Designing a minibinder against a bacterial HutD-family protein

The target is a bacterial HutD-family protein.

Target sequence: MIKLTEKNKLKISKWSGGKTTELKIYPENSIYEKRNFLWRVSTATVETEKSNFTKLLKIKRILMILEGKIKLIHENHYEKILSQYEKDSFMGDWETKSFGKVTDFNLMLSKNFDGDIKKIIFKNKSISKKLEKKNTYIFYSKNGRFDFYIENKKYTLNSENTLEITDFDGKIIIEKYEQSTLIYAKVFKV

Starting binder sequence: QYESSDDRSSSRSQRAMRALIYQLLARYLNQHGGDDDDDDDIIDIDDAMYARLARAAARLFRRRI

Computed backbone of the complex, before any changes:
């Protein structure tokens, strides 16, 4: 299955320290506030210098910085400074504080799921990427345009839109346009 | 930026050829992509590979006309 979603169809939640855009929640009928999801992909703009992460019992979080620089303090665990496109994996039930204004990309995973977040590096205009049927892929354009060639079809991913690919084995072609940055989350059942 | 009327048909043919090249590349990689795939699941498409596929597309494009 291949699903393109425009940014104006994505759920946006505003909170006192910024906003969060939900790119995907699984299963589809899940509601984040009810904590009945198995995994979730989101991007957030943090507009305050100090923030506390919501505690999420039995949820793994993978966080990548898209803009800015942040210091994470995981009480009784470690501290970590993340610059642009750096990431950290931690448990949602940790007491975590952050310092710095950023835009981030976040993957939340229940115990039966794992995954990763990656930035695609283009050395040239185009790349070939192998996709595996076991994985769900959530592609996100941080900025700019990409064309995805999947089998006999072309899909255009515009800025801040998402392209979801599930249940697909094979190689796809991704063509980059000008000043653009492509991020994806990969999710699989364990 | 602006194309003359003489260049307009050439530009459309070039875009059509490029689209065909990418469609052929996607099909070729799905049919003939080797299992030299370790954990590196991304392959950049350089000028040499593009040129090879452009020649293949040109042969097929002639057959479809």
């Amino acid at each position: 299955m291949i699903k393109l979603t425009e940014k104006n169809k994505l759920k946006i939640s505003k909170w006192s320290g910024g906003k969060t855009t939900e790119l995907k929640i699984y299963p589809e009928n899940s509601i984040y506030e009810k904590r009945n999801f198995l995994w979730r992909v989101s991007t957030a703009t943090v507009e305050t210098e100090k923030s506390n992460f919501t505690k999420l019992l039995k949820i793994k979080r993978i966080l990548m910085i898209l803009e800015g620089k942040i210091k994470l303090i995981h009480e009784n665990h470690y501290e970590k400074i993340l610059s642009q496109y750096e990431k950290d994996s931690f448990m949602g039930d940790w007491e975590t504080k952050s310092f710095g204004k950023v835009t981030d990309f976040n993957l939340m995973l229940s115990k039966n799921f794992d995954g990763d977040i990656k930035k695609i590096i283009f050395k040239n205009k185009s790349i070939s990427k192998k996709l595996e049927k076991k994985n769900t892929y959530i592609f996100y354009s941080k900025n700019g345009r990409f064309d995805f060639y999947i089998e006999n079809k072309k899909y255009t991913l515009n800025s801040e839109n998402t392209l979801e690919i599930t249940d697909f084995d094979g190689k796809i072609i991704i063509e980059k346009y000008e000043q653009s940055t492509l991020i994806y989350a990969k999710v699989f059942k364990v | 930026q602006y194309e003359s009327s003489d260049d307009r048909s050439s530009s459309r043919s070039q875009r059509a050829m490029r689209a065909l090249i990418y469609q052929l590349l996607a099909r070729y990689l799905n049919q003939h992509g080797g299992d030299d795939d370790d954990d590196d699941d991304i392959i950049d498409i350089d000028d040499a590979m593009y040129a090879r596929l452009a020649r293949a597309a040109a042969r097929l494009f002639r057959r479809r006309i």

All structures and binding effects described here are computed, not measured.

Mutant 1. With aspartate 41 to tyrosine, in the binder's strand, affinity for the target is estimated to be close to that of the running best, here the starting design. Neither binder docks convincingly, so contacts offer no explanation. The change is dropped.

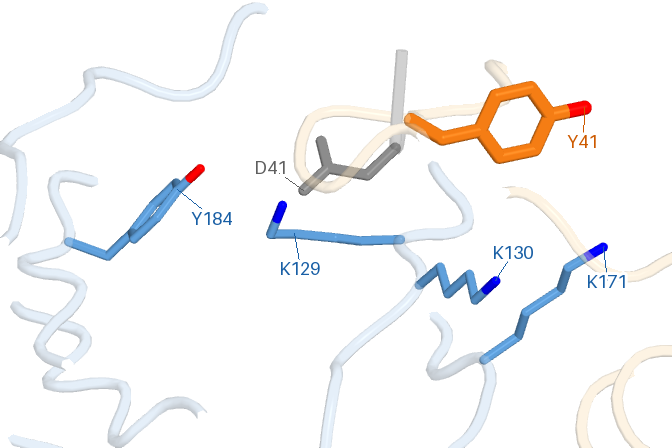
Aspartate 41 to tyrosine, with the old side chain gray, the new one orange, and target Lys129, Lys130, Lys171 and Tyr184 blue. Only one of the repeated predictions is pictured each time, with dashes for its possible hydrogen bonds; the text counts only contacts that most of the models share.

Mutant 2. Changing arginine 27 to phenylalanine in the binder's first helix and aspartate 44 to threonine in its strand produces predicted binding equivalent to the running best's. Removing these charges leaves the binder's placement uncertain, and neither change is kept.

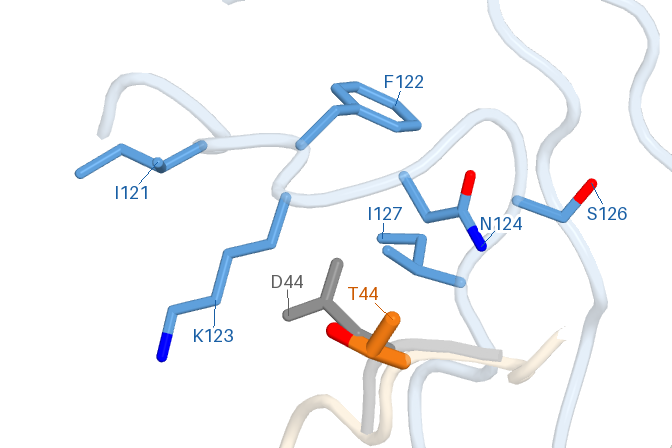
Aspartate 44 to threonine, with target Ile121, Lys123, Asn124 and Ile127.

Mutant 3. Isoleucine 42 to arginine is worth a look, because it is predicted to impair binding. A branched hydrophobic residue well suited to the binder's strand becomes long and charged, though without a reliable complex the cause is unclear. Isoleucine stays.

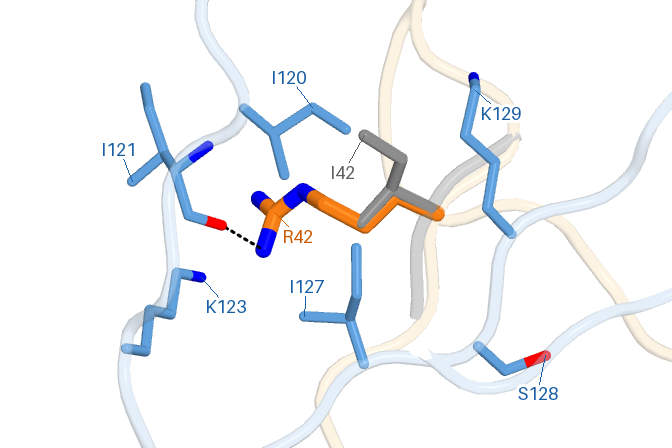
Isoleucine 42 to arginine, with target Ile120, Ile127 and Lys129.

Mutant 4. The binder bearing serine 5 to leucine is expected to engage the target about as tightly as the running best does. The added hydrophobic group, in a loop, brings no settled binding mode and is discarded.

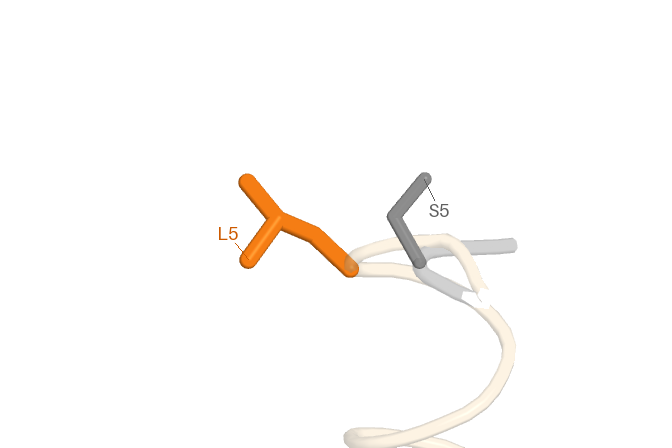
Serine 5 to leucine, with the old binder overlaid on the new pose and no target residue near enough to draw.

Mutant 5. With arginine 27 to proline in the first helix and aspartate 46 to asparagine in a loop, estimated affinity is lower than that of the running best. Proline may disrupt the helix, but the changes are not separated and docking remains uncertain. Both are dropped.

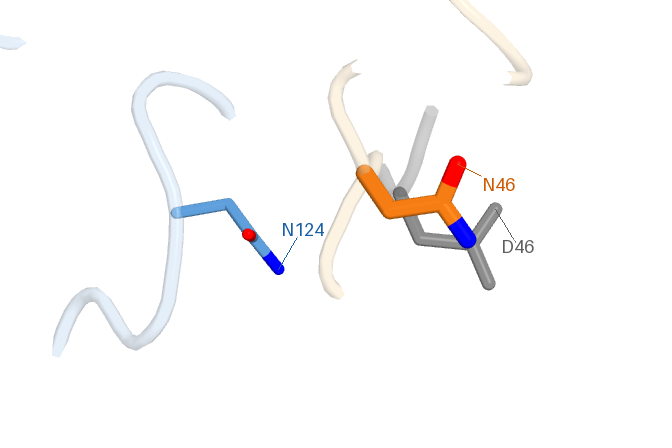
Aspartate 46 to asparagine, with target Asn124.

Mutant 6. Tyrosine 22 to glutamate, in the binder's first helix, produces looser predicted binding than the running best. Losing an aromatic ring may remove useful packing surface, although neither complex is dependable enough to show this. Tyrosine stays.

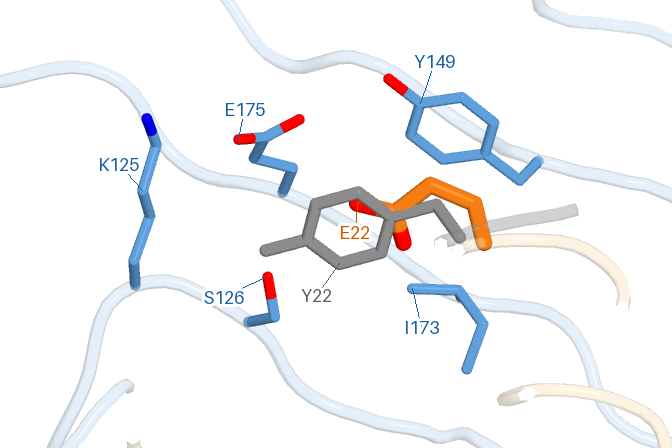
Tyrosine 22 to glutamate, with target Ser126, Tyr149, Ile173 and Glu175.

Mutant 7. Asparagine 30 to aspartate is worth a look, because it adds a charge to the first helix yet hardly moves predicted binding. There are still no trustworthy contacts to interpret, and the change is set aside.

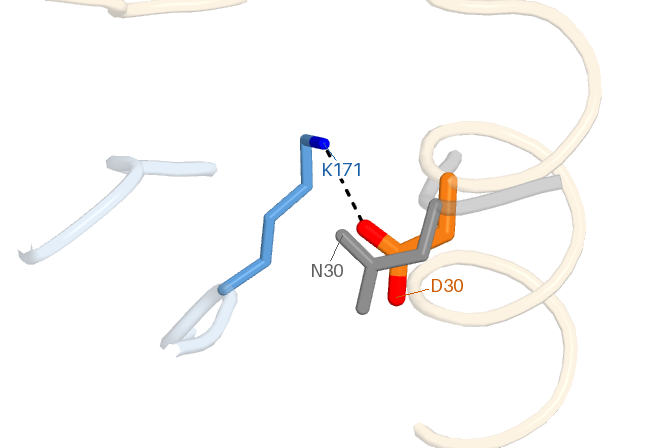
Asparagine 30 to aspartate, with target Lys171 and the old binder overlaid on the new pose.

Mutant 8. The binder bearing glutamine 23 to phenylalanine, in the first helix, is predicted to engage the target far more tightly than the running best does. A well-defined complex appears, with the new ring resting against target Tyr149, Asn152, Lys153 and Lys154. A tyrosine ring and the hydrocarbon stems of lysines offer nonpolar surface, which probably anchors phenylalanine better than flexible, polar glutamine. This becomes the running best.

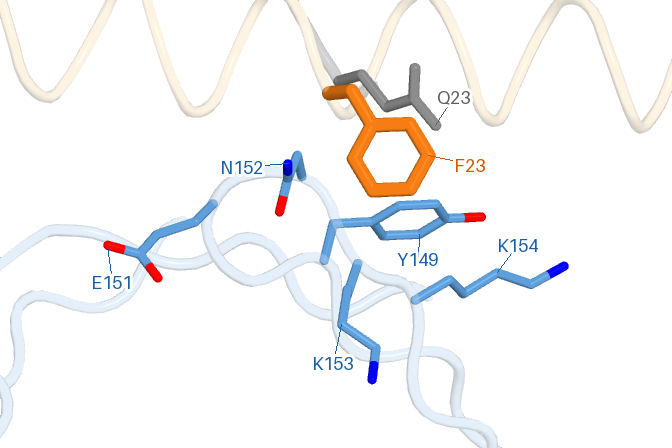
Glutamine 23 to phenylalanine, with target Tyr149, Asn152, Lys153 and Lys154.

Mutant 9. With isoleucine 43 to phenylalanine, in the strand, estimated affinity is close to that of the running best. Either residue makes a backbone-to-backbone hydrogen bond with target Ser128, which suggests that the main chain matters more here than the side chain. Isoleucine stays.

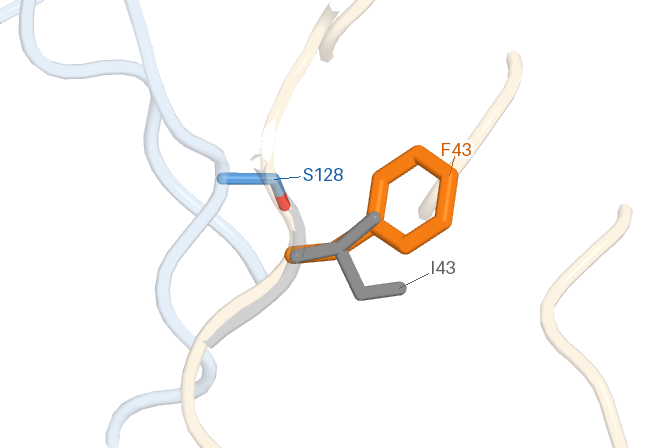
Isoleucine 43 to phenylalanine, with target Ser128.

Mutant 10. Isoleucine 45 to alanine, also in the strand, produces much looser predicted binding than the running best. The isoleucine pairs its backbone with that of target Ser126 and nestles against target Ser126, Ile127 and Ile173. With alanine, the binder no longer docks reliably. A methyl group is presumably too small to hold the strand on this largely hydrophobic patch, and the change is rejected.

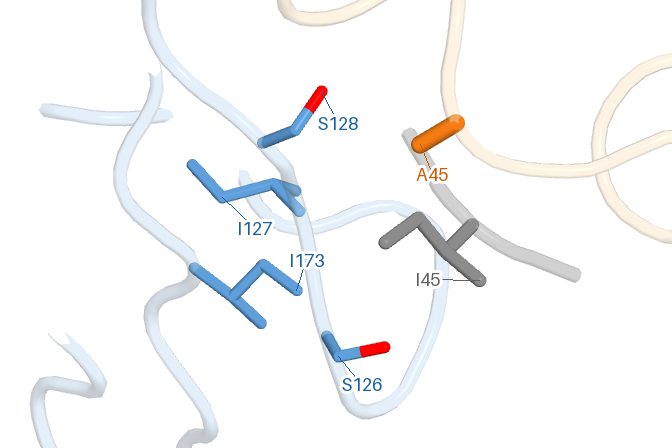
Isoleucine 45 to alanine, with target Ser126, Ile127 and Ile173.

Mutant 11. Aspartate 44 to glutamine, in the strand, deserves attention because it improves predicted binding. Aspartate hydrogen-bonds to the backbone of target Lys123 and Asn124 and lies against target Lys123 and Ile127. Glutamine bonds to the backbone of target Ile121 and Lys123, retaining the packing against that lysine. Its longer reach and hydrogen-donating amide may suit this backbone better. The shorter threonine brought no gain, though in a paired change on a binder with no settled placement. Glutamine is carried forward.

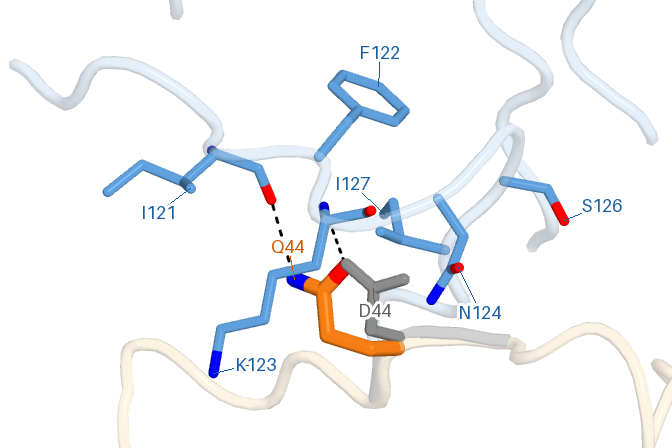
Aspartate 44 to glutamine, with target Ile121, Lys123, Asn124 and Ile127.

Mutant 12. The binder bearing alanine 19 to glutamate in the first helix and aspartate 39 to glutamate in a loop is expected to engage the target more tightly than the running best does. Where alanine only grazes target Tyr149, binder Glu19 lies against it and target Lys154, forming a salt bridge with the lysine. Binder position 39 goes from no lasting contact to brushing target Lys118, while binder Ala26 loses its packing against target Ile173. The salt bridge is a plausible contributor, but neither change is tested alone. Both are kept.

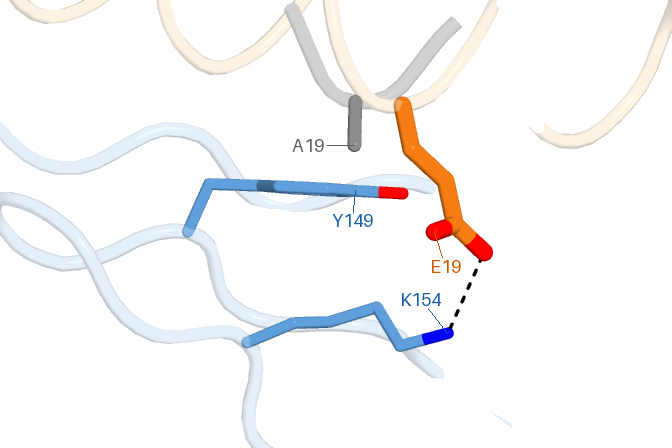
Alanine 19 to glutamate, with target Tyr149 and Lys154.

Mutant 13. With alanine 26 to leucine in the first helix and glycine 34 to alanine in a loop, estimated affinity is close to that of the running best. Binder Ala26 only skims target Tyr149 and Ile173, whereas leucine packs against these and target Ile150, Glu151 and Ile172. Binder position 34, however, loses its backbone hydrogen bond to target Lys171. Gain and loss may cancel, and neither change is kept.

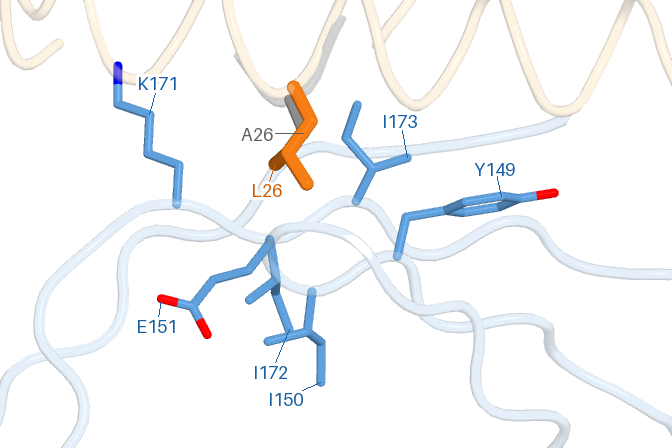
Alanine 26 to leucine, with target Tyr149, Ile150, Glu151, Ile172 and Ile173.

Mutant 14. Changing leucine 25 to valine in the first helix and aspartate 41 to glycine in the strand produces tighter predicted binding than the running best. Packing against target Ile173 fades at binder positions 25 and 45. Glycine keeps the backbone pairing with target Lys130, while shedding aspartate's packing there and its negative charge near target Glu132. Relief of that repulsion may outweigh the lost packing. Tyrosine also removed the charge, without benefit, but before the binder had a defined placement. Both changes are carried forward, their separate effects unknown.

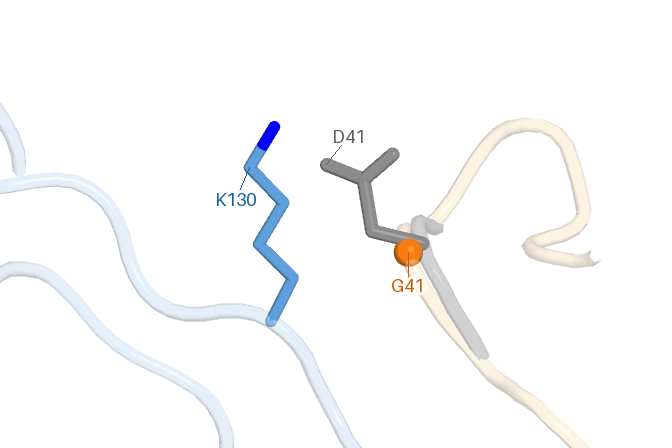
Aspartate 41 to glycine, with target Lys130.

Mutant 15. Isoleucine 43 to phenylalanine is worth a second look, because on the current running best it again leaves predicted binding about the same. The backbone bond with target Ser128 persists, and the ring now packs there too. Binder Arg15 gains a salt bridge with target Asp147 and binder Asp46 meets target Asn124, but binder Gly34 loses its bond to target Lys171. Added contacts need not yield a net gain. Isoleucine stays.

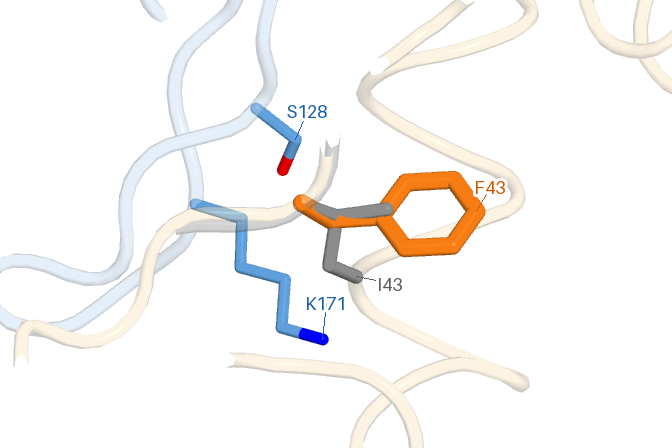
Isoleucine 43 to phenylalanine, with target Ser128 and Lys171.

Mutant 16. The binder bearing phenylalanine 23 to tryptophan and leucine 29 to glutamine, both in the first helix, is predicted to engage the target far less tightly than the running best does. Tryptophan gives up phenylalanine's seat against target Tyr149, Asn152, Lys153 and Lys154, and merely brushes target Glu151 and Asn152. Glutamine packs against target Lys171, where leucine lightly touched target Ser128, Lys171 and Ile173. Binder Val25 and Ile45 gain packing against target Ile173, and binder Glu19 no longer sits near the like charge of target Asp147. The larger ring may fit poorly and shift the helix, though glutamine could share the blame. Both are rejected.

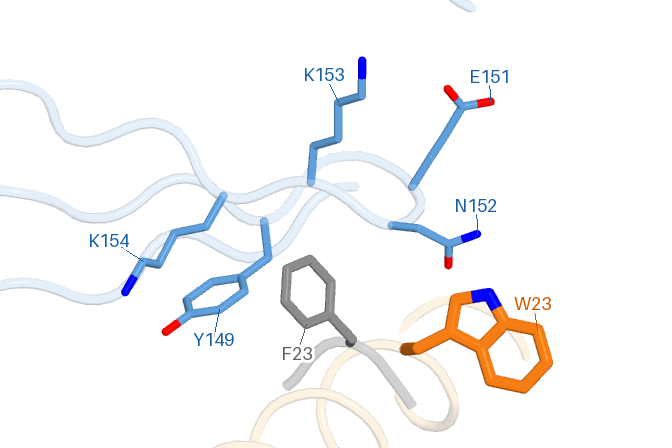
Phenylalanine 23 to tryptophan, with target Tyr149, Glu151, Asn152, Lys153 and Lys154.

Mutant 17. With alanine 26 to glutamate in the first helix and isoleucine 42 to glutamine in the strand, estimated affinity is lower than that of the running best. Glutamate replaces alanine's faint contacts with packing against target Ile150 and Ile173 and a hydrogen bond to the backbone of target Glu151. Position 42 still rests on target Ile127 and Lys129, while binder Gly34 loses its bond to target Lys171. Stripping water from polar groups beside isoleucines may be costly at either site. Neither change is kept.

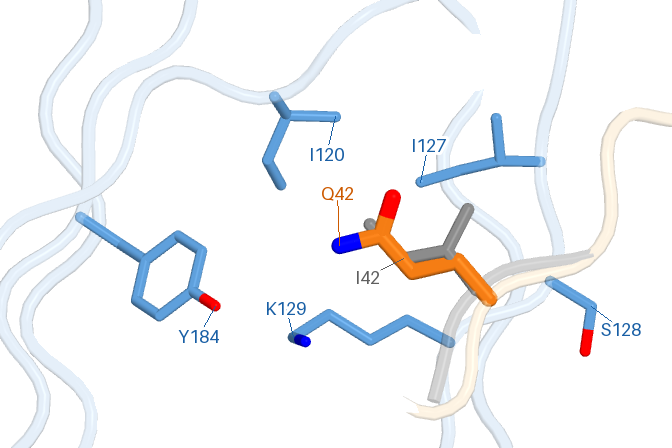
Isoleucine 42 to glutamine, with target Ile120, Ile127 and Lys129.

The best design overall is mutant 14, predicted to bind far better than the start and with a confidently modelled interface. It carries glutamine 23 to phenylalanine, aspartate 44 to glutamine, alanine 19 to glutamate, aspartate 39 to glutamate, leucine 25 to valine and aspartate 41 to glycine.

Final binder sequence: QYESSDDRSSSRSQRAMRELIYFLVARYLNQHGGDDDDEDGIIQIDDAMYARLARAAARLFRRRI

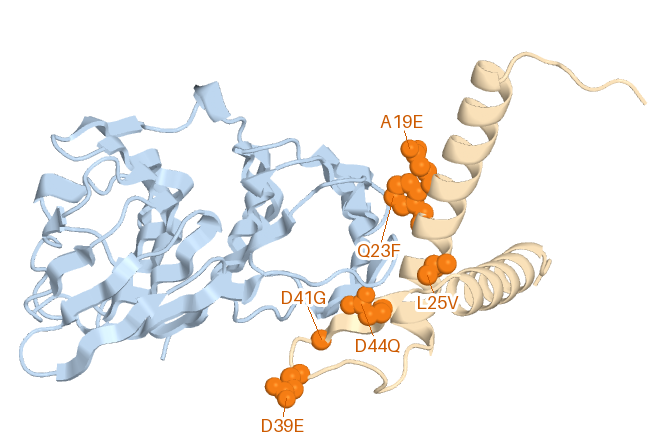
The final complex, with the target pale blue, the binder pale orange and side chains that differ from the start as orange spheres.

Against this target, the predictions favor a binder that presents a helix and a strand together. On the helix they favor phenylalanine at 23, against target Tyr149 and Asn152 through Lys154, and tyrosine at 22, which hydrogen-bonds to target Ser126 and lies against target Tyr149, Ile173 and Glu175. Glutamate at binder position 19 appears to suit target Lys154. In support, binder Asn30 and Gly34 hydrogen-bond to target Lys171, and binder Asp40 forms a salt bridge with target Lys118.

On the strand, the predictions favor backbone pairing of binder positions 41, 43 and 45 with target Lys130, Ser128 and Ser126, respectively. They prefer hydrophobic isoleucine at 42 and 45, glutamine at 44 and, more tentatively, glycine at 41 together with valine at helix position 25. Position 43 accepts isoleucine or phenylalanine. They disfavor shrinking binder Ile45 to alanine, or placing glutamate at 22 or arginine at 42. On the evidence of paired changes only, they also argue against tryptophan at 23, proline within the helix, and polar replacements at 26, 29 and 42.